The surface covered by this nanobody lies on YcgE, an HTH-type transcriptional repressor from Yersiniaceae. It combines helices bearing leucines and glutamines with a polar, histidine-containing loop.

Target sequence: MATYSISEVAQLCGINPVTLRAWQRRYGLLKPQRTEGGHRQFNDDDIVRIRSILRWIERGVPVSQIKPLLDGGTVPDESTNWVTLQQQLLALIQTPAPHKLRSRIFELGREYPPQAFIDYVLRPLRSQLKHDHQLLHMLSSLLDGVIIEYATFCMLGARKKPGENVLLLGWGNTDPTELWMAAIVLAKNNMHIDILPGSLASPQLAMFKAERYFICTDGVLNTAKRRQLAAWDDAGLNITFIDNHSLLTHTAEHRHE

Starting nanobody: QVQLVESGGGLVQAGGSLRLSCAASGYTDSINNVGWFRQAPGKEREGVAAMLILFEFPLYADSVKGRFTISRDKGKNTVYLQMDSLKPEDTATYYCAATSETRGGRTEQHWGQGTQVTVSS

Co-folded model of the target and the binder:
């Protein structure tokens, strides 16, 4: 029977070892065996169980409610409680309680895979608060400040380990906090990130000599951007686009003139 | 396209009450919040109340807390501003504004035409 270390499981399942430890310690979702040295050993049944947990999270089930599902129990109607987590954060934002908000965001960042935390908690809450209205702008700004703080915490942590050097930037009219949220994901995947959070119309990527380039785009493709993309491809830059709109650039092959 | 129509403005004596309505039509499923603004002659437009639609969560400017109440009727796609204990300082054109989010995550702001509120001393 094959066995896996926590690092091997993290790679196979696409999740951070910190998350796996939290699932075991806080929620009792996993019961891996231990070596004589005390290290966790996962078998194939553990891998299947981990993938089942990930599928439930993707369906909108908070991690605190998954254990009964895995043990053959019936799912309560609260299986779509992402809104409850958003409401808890909103309560801390509007009080305002910056210290408690920080602590709660850091706690949730340990309990959930980074992409799920961003997609089901942070981004939807940010959407509700986006407004030029003075009352909402202050609340949105507080939330963004704490998100940036958590992102920098993750980025600094990643630099304490070996990792790939990457550049993260916005191309066009981009939301800077989306870049900081992407940085959380990349840092949890052992990348050493340099971030250019400002909106850039014509970034000169080659001067940075990064191993990889992660680009957030504004979802607009024009002739100037097509030329820049071709130049980057010709230079052999290792580019990955974030926020899916960049895929339309490569798959459509249509001119928007 | 989202359209907003305000109603309920008028003339009222100090200490009186008015109820403003903001009826939304068009593609209203994408609306994240609705806010009330006011602008008095010679002054900048200011936000007075807002409602986060998903959470039905109200927010108020300090100048109107305890006197104004924002509420929503889901069935009519209408947001209300109940204004009690009105003061001459509340005299202004009141505007409804909504924020929506498009598929690309882009934010759009929609404004009504405004309704006049005049509070006589």
């Amino acid at each position: 029977m094959a066995t896996y270390s926590i690092s091997e499981v993290a790679q196979l399942c696409g999740i951070n070892p910190v998350t796996l430890r939290a699932w075991q310690r806080r929620y009792g979702l996993l019961k891996p065996q231990r070596t004589e040295g005390g290290h966790r050993q996962f078998n194939d049944d553990d891998i299947v169980r981990i993938r089942s947990i990930l599928r439930w999270i993707e369906r909108g089930v908070p991690v605190s409610q998954i254990k009964p599902l895995l043990d053959g129990g019936t799912v309560p109607d609260e299986s779509t409680n992402w809104v409850t987590l958003q409401q808890q954060l909103l309560a801390l934002i509007q009080t305002p309680a910056p210290h408690k908000l920080r602590s709660r965001i850091f706690e949730l960042g340990r309990e959930y895979p980074p992409q799920a935390f961003i997609d089901y908690v942070l981004r939807p809450l940010r959407s509700q608060l986006k407004h030029d209205h003075q009352l909402l702008h202050m609340l949105s700004s507080l939330l963004d400040g704490v998100i940036i703080e958590y992102a920098t915490f993750c980025m600094l942590g990643a630099r304490k380990k070996p990792g790939e050097n990457v550049l993260l930037l916005g191309w066009g009219n981009t939301d800077p906090t989306e870049l900081w949220m992407a940085a959380i994901v990349l840092a949890k995947n052992n990348m050493h990130i340099d971030i250019l959070p400002g909106s850039l119309a014509s970034p000169q990527l080659a001067m940075f000599k990064a191993e990889r380039y992660f680009i957030c785009t504004d979802g607009v493709l024009n002739t100037a951007k097509r030329r820049q993309l071709a130049a980057w491809d010709d230079a052999g830059l290792n580019i990955t686009f974030i926020d899916n709109h960049s895929l339309l650039t490569h798959t459509a092959e249509h001119r928007h003139e | 396209q989202v359209q907003l129509v305000e109603s309920g403005g008028g003339l009222v004596q100090a200490g009186g009450s008015l109820r403003l309505s903001c009826a939304a039509s068009g593609y209203t499923d994408s609306i994240n919040n609705v806010g009330w603004f006011r602008q008095a002659p010679g002054k900048e437009r200011e936000g007075v109340a807002a409602m986060l639609i998903l959470f039905e969560f109200p927010l108020y400017a300090d100048s109107v807390k305890g006197r104004f109440t924002i509420s929503r009727d889901k069935g009519k796609n209408t947001v209300y501003l109940q204004m009690d204990s009105l003061k001459p300082e509340d005299t202004a054109t009141y505007y409804c504004a909504a924020t929506s989010e498009t598929r690309g995550g882009r934010t759009e702001q929609h404004w009504g035409q405004g309704t006049q509120v005049t509070v006589s001393s």

All structures and effects described here come from computational prediction, not measurement. Numbering is sequential along each chain and follows no antibody scheme. Every substitution is made in the binder, on the best design so far, called the parent sequence.

## Trial 1

With Phe55→Ile + Leu59→Met + Ala98→Gly in place, the binder is predicted to match the parent sequence. Ile55 still meets target Gln87 and Leu90 but gives up the ring's contacts with Val83, Gln86, Leu125 and Gln128. Met59 covers the same target leucines as Leu59, and Gly98 grazes target His131. These hydrophobic replacements seem tolerable together, but nothing is carried forward.

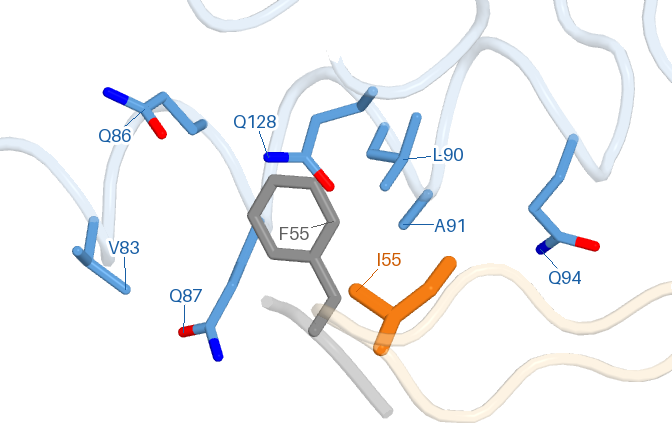
Phe55→Ile near target Gln87, Leu90 and Gln128, with the old side chain gray, the new one orange and target residues blue. Throughout, dashed lines are the polar contacts of just the one model drawn; some don't hold up in repeat predictions, and the text doesn't count them.

## Trial 2

Consider Thr99→Ser. It improves predicted binding. Thr99 hydrogen-bonds to target His131, whereas serine rests against that histidine and bonds to the backbone of target Lys130. Binder Ala97 and Gln109 gain hydrogen bonds to the same loop, suggesting that losing a methyl group allows a closer fit. Ser99 is kept.

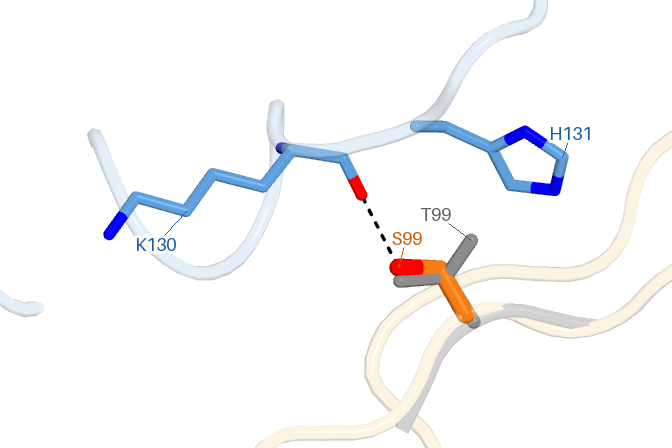
Thr99→Ser beside target Lys130 and His131.

## Trial 3

In essence, Asn33→Ser leaves predicted binding where it was. Asn33, in CDR1, hydrogen-bonds to target His131 and the backbone of Gln128 and Lys130, while serine only brushes them. New backbone hydrogen bonds from binder Gly35 and Val48 to the target histidines may compensate. The parent sequence stands.

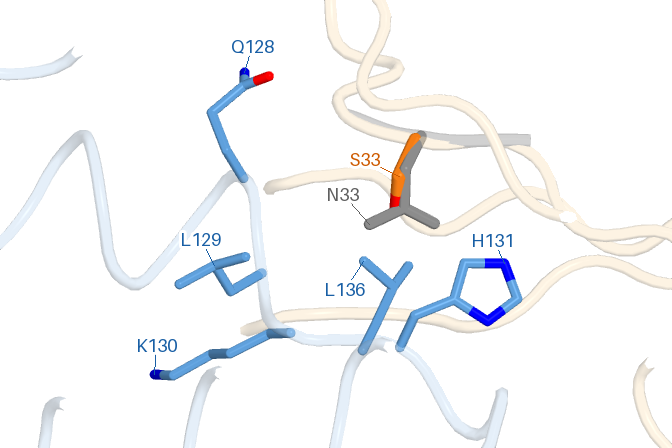
Asn33→Ser among target Gln128, Lys130, His131 and Leu136.

## Trial 4

Compared with the parent sequence, Asn33→Ser + Leu54→Lys + Phe57→Leu is predicted to bind better. Ser33 again sheds the asparagine's hydrogen bonds. In CDR2, Lys54 stays against target Gln128 but trades a backbone hydrogen bond there for a bond to target Gln86, and Leu57 preserves the packing on target Leu90 and Gln94. Binder Arg106 also reaches target Asp218. Since Ser33 alone is neutral, the gain probably involves position 54, 57 or both. All three substitutions are kept.

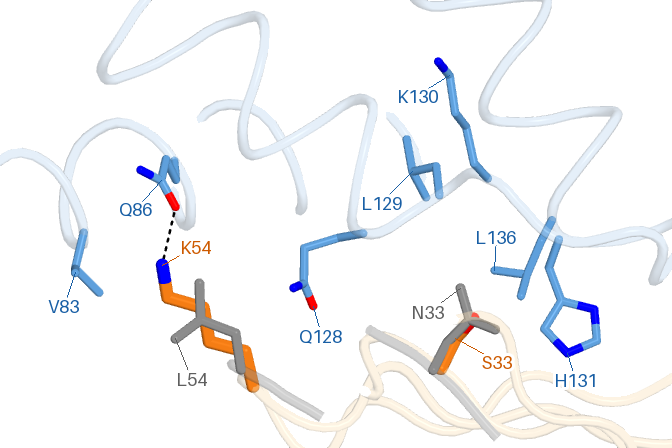
Asn33→Ser and Leu54→Lys with target Gln86, Gln128 and His131.

## Trial 5

With Ser99→Phe in place, the binder is predicted to fall far short of the parent sequence. Ser99 fits against target Lys130 and His131, but the variant cannot be placed reliably. Because serine also surpasses threonine, limited room is a plausible cause. Serine stays.

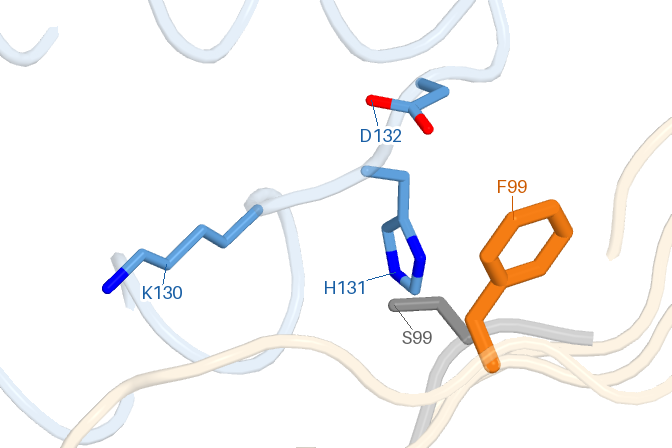
Ser99→Phe beside target Lys130, His131 and Asp132.

## Trial 6

Take Leu52→Asn + Lys54→Tyr + Gln109→Asn. The combination greatly weakens predicted binding and is discarded. In the parent sequence, Leu52 contacts target Leu90, Leu129 and Leu136, Lys54 bonds to target Gln86, and Gln109 bonds to target His131 and Asp132. The variant yields no dependable complex. An amide among leucines, a bulky ring or a shortened reach could each be responsible.

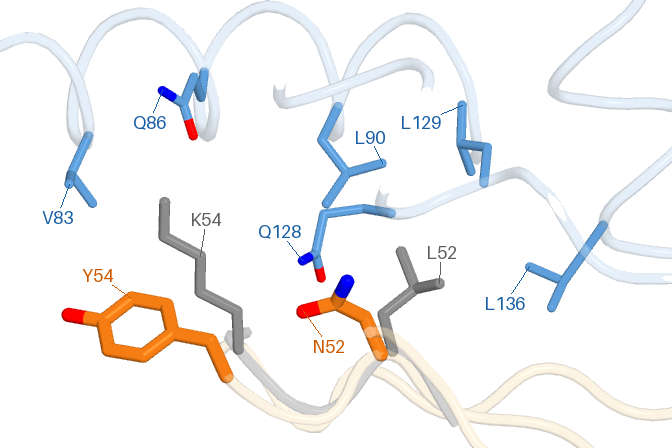
Lys54→Tyr and Leu52→Asn, laid onto the earlier design's pose, near target Gln86, Leu90, Leu129 and Leu136.

## Trial 7

Ala50→Phe + Phe55→Leu pushes predicted binding sharply downward and is not kept. Ala50 originally sits against target His133 and Leu136, and Phe55 against target Gln87, Leu90 and Gln128. The new contacts are too uncertain to describe. Given the tolerance of Ile55 in trial 1, crowding at position 50 is the likelier cause, though it is not tested alone.

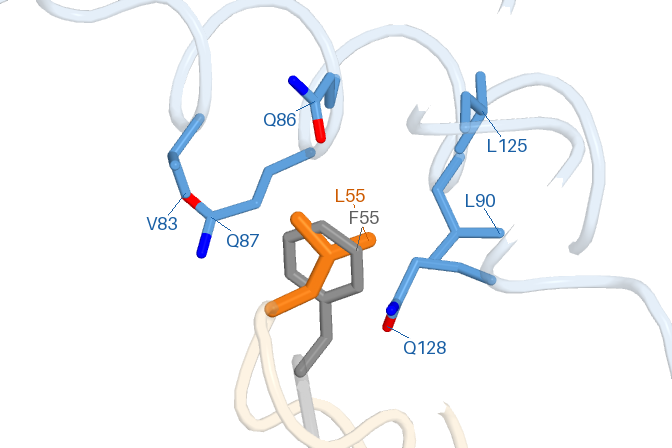
Phe55→Leu near target Gln87, Leu90 and Gln128.

## Trial 8

Against the parent sequence, Ser33→Val is predicted to be far worse. Valine presses on target His131 and Leu136, which serine only skims, while binder Leu52 loses target Leu129 and binder Gln109 loses its hydrogen bond to His131. Asparagine is tolerated here, so valine's nonpolar branching near the backbone may matter more than its size. Ser33 remains.

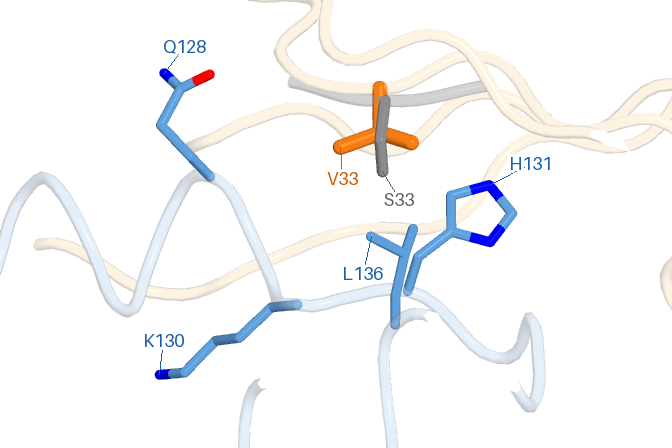
Ser33→Val beside target His131 and Leu136.

## Trial 9

With Gly104→Phe in place, the binder is expected to perform about as well as the parent sequence. This CDR3 glycine has no stable target contact, whereas the ring lies on target Thr217, Asp218 and Gly219. Binder Arg106 stops packing against Asp218, so one contact may simply replace another. Glycine is retained.

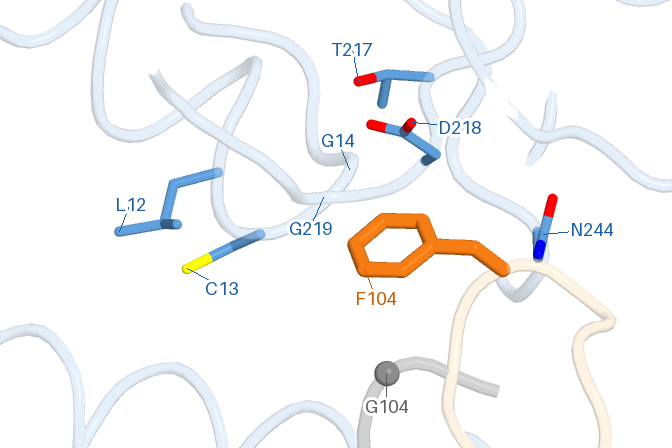
Gly104→Phe near target Thr217, Asp218 and Gly219, with the old binder laid onto the new pose.

## Trial 10

Consider Gly35→Ser + Leu57→Pro + Leu59→Lys. It severely harms predicted binding and is dropped. In the parent sequence, Gly35 lies near the target histidines, Leu57 meets target Leu90 and Gln94, and Leu59 meets target Leu136 and Leu139. No trustworthy arrangement emerges for the variant. Serine might crowd the loop, proline might distort CDR2, or lysine might bury a charge among leucines.

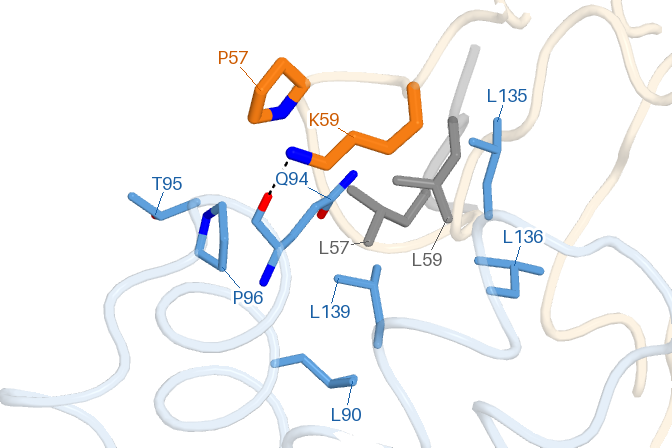
Leu59→Lys and Leu57→Pro near target Leu90, Gln94, Leu136 and Leu139.

## Trial 11

Asn32→Leu + Pro58→Ala pushes predicted binding upward. Leu32 keeps the packing on target Ser127 and Gln128 without asparagine's hydrogen bonds, and binder Lys54 exchanges its bond to target Gln86 for contact with target Val83. Position 58 has no persistent target contact before or after. The contacts do not clearly explain the gain, and neither substitution can be credited alone. Both are kept.

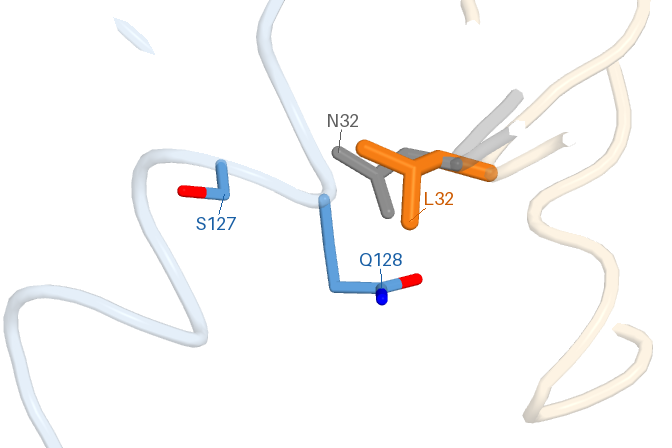
Asn32→Leu beside target Ser127 and Gln128.

## Trial 12

Relative to the parent sequence, Lys54→Asn + Glu101→His is predicted to bind worse. Lys54 lies against target Val83 and Gln128, whereas asparagine scarcely reaches Gln128. His101 loses the glutamate's faint contact with target Ser127. Losing lysine's long aliphatic stem may be the cost, although the effects are not separated. Neither is kept.

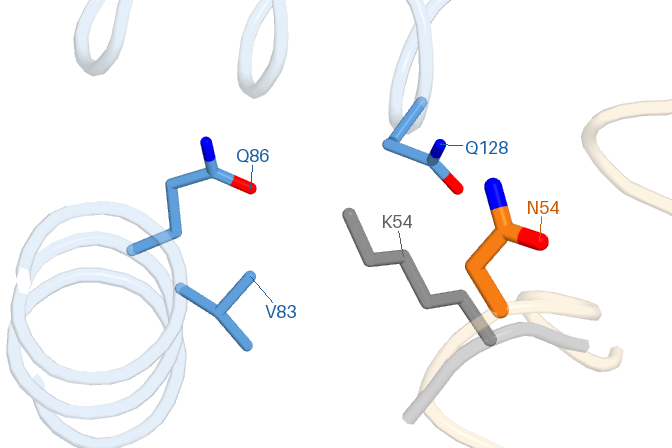
Lys54→Asn near target Val83, Gln86 and Gln128.

## Trial 13

With Ser33→Ala + Leu52→Val + Gly104→Asp in place, predicted binding roughly equals that of the parent sequence. Ala33 firms up serine's light contact with target His131, Val52 leaves the target leucines for Gln128, and Asp104, like glycine, only grazes target His245. Added packing by binder Phe55 and Leu59 may offset the shorter side chain at 52. The parent sequence is unchanged.

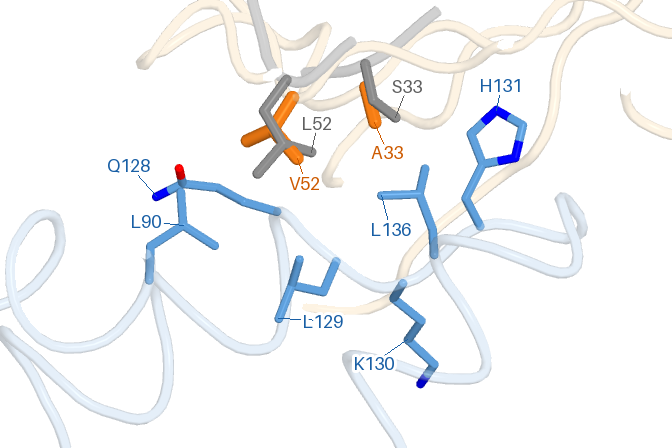
Leu52→Val and Ser33→Ala among target Leu90, Gln128, His131 and Leu136.

## Trial 14

Take Gly35→Phe. It greatly reduces predicted binding. Glycine lightly touches target His131 and His133, and the variant has no reliable placement. A ring here may occupy space that the target loop needs. Gly35 stays.

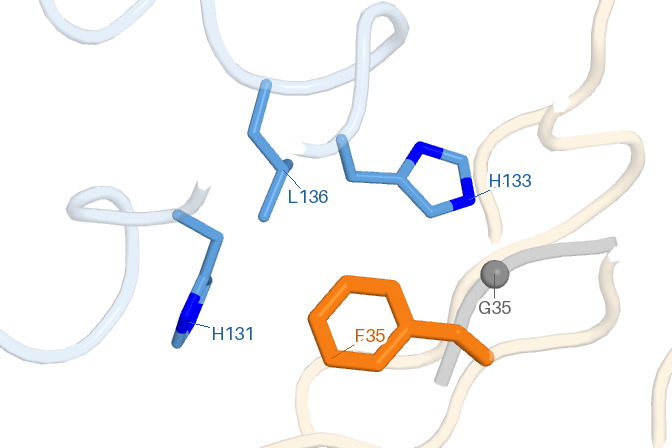
Gly35→Phe beside target His131, His133 and Leu136.

## What the target asks of a binder

The best design comes from trial 11 and is predicted to bind far better than the starting nanobody. It carries Asn32→Leu + Asn33→Ser + Leu54→Lys + Phe57→Leu + Pro58→Ala + Thr99→Ser.

Final sequence: QVQLVESGGGLVQAGGSLRLSCAASGYTDSILSVGWFRQAPGKEREGVAAMLIKFELALYADSVKGRFTISRDKGKNTVYLQMDSLKPEDTATYYCAASSETRGGRTEQHWGQGTQVTVSS

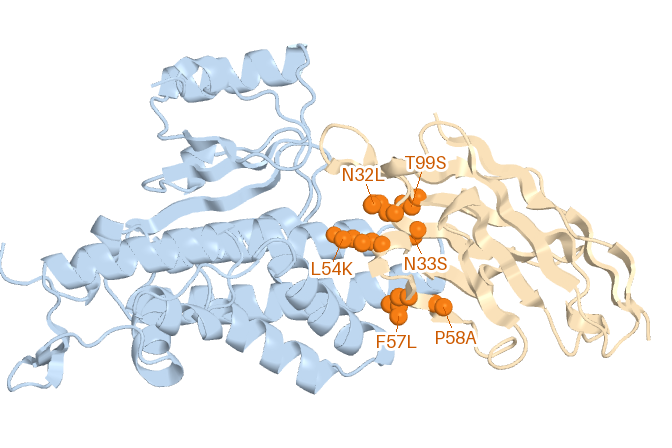
The final complex, with the target pale blue, the binder pale orange and side chains that differ from the start as orange spheres.

The predictions favor a binder that leaves room for the target loop from Lys130 to His133. Binder Phe37, Ser99 and Gln109 hold this loop, helped by backbone hydrogen bonds from binder residues 36, 48, 49 and 97. Small side chains suit the surrounding binder positions: serine at 33 and 99, glycine at 35 and alanine at 50.

Against the target helices, the predictions favor hydrophobic side chains at binder positions 52, 55, 57 and 59, covering target Leu90, Leu129, Leu136 and Leu139. Leucine at 32 and a long side chain such as lysine at 54 flank target Gln128, though support for both comes from combined substitutions.

The clearest things to avoid in the binder are phenylalanine at 35 or 99 and valine at 33. Bulk at 50, polar residues at 52 or 59, proline at 57 and shortening at 54 or 109 are suspect, but appear only in combinations. Extra contact at position 104 brings no predicted benefit.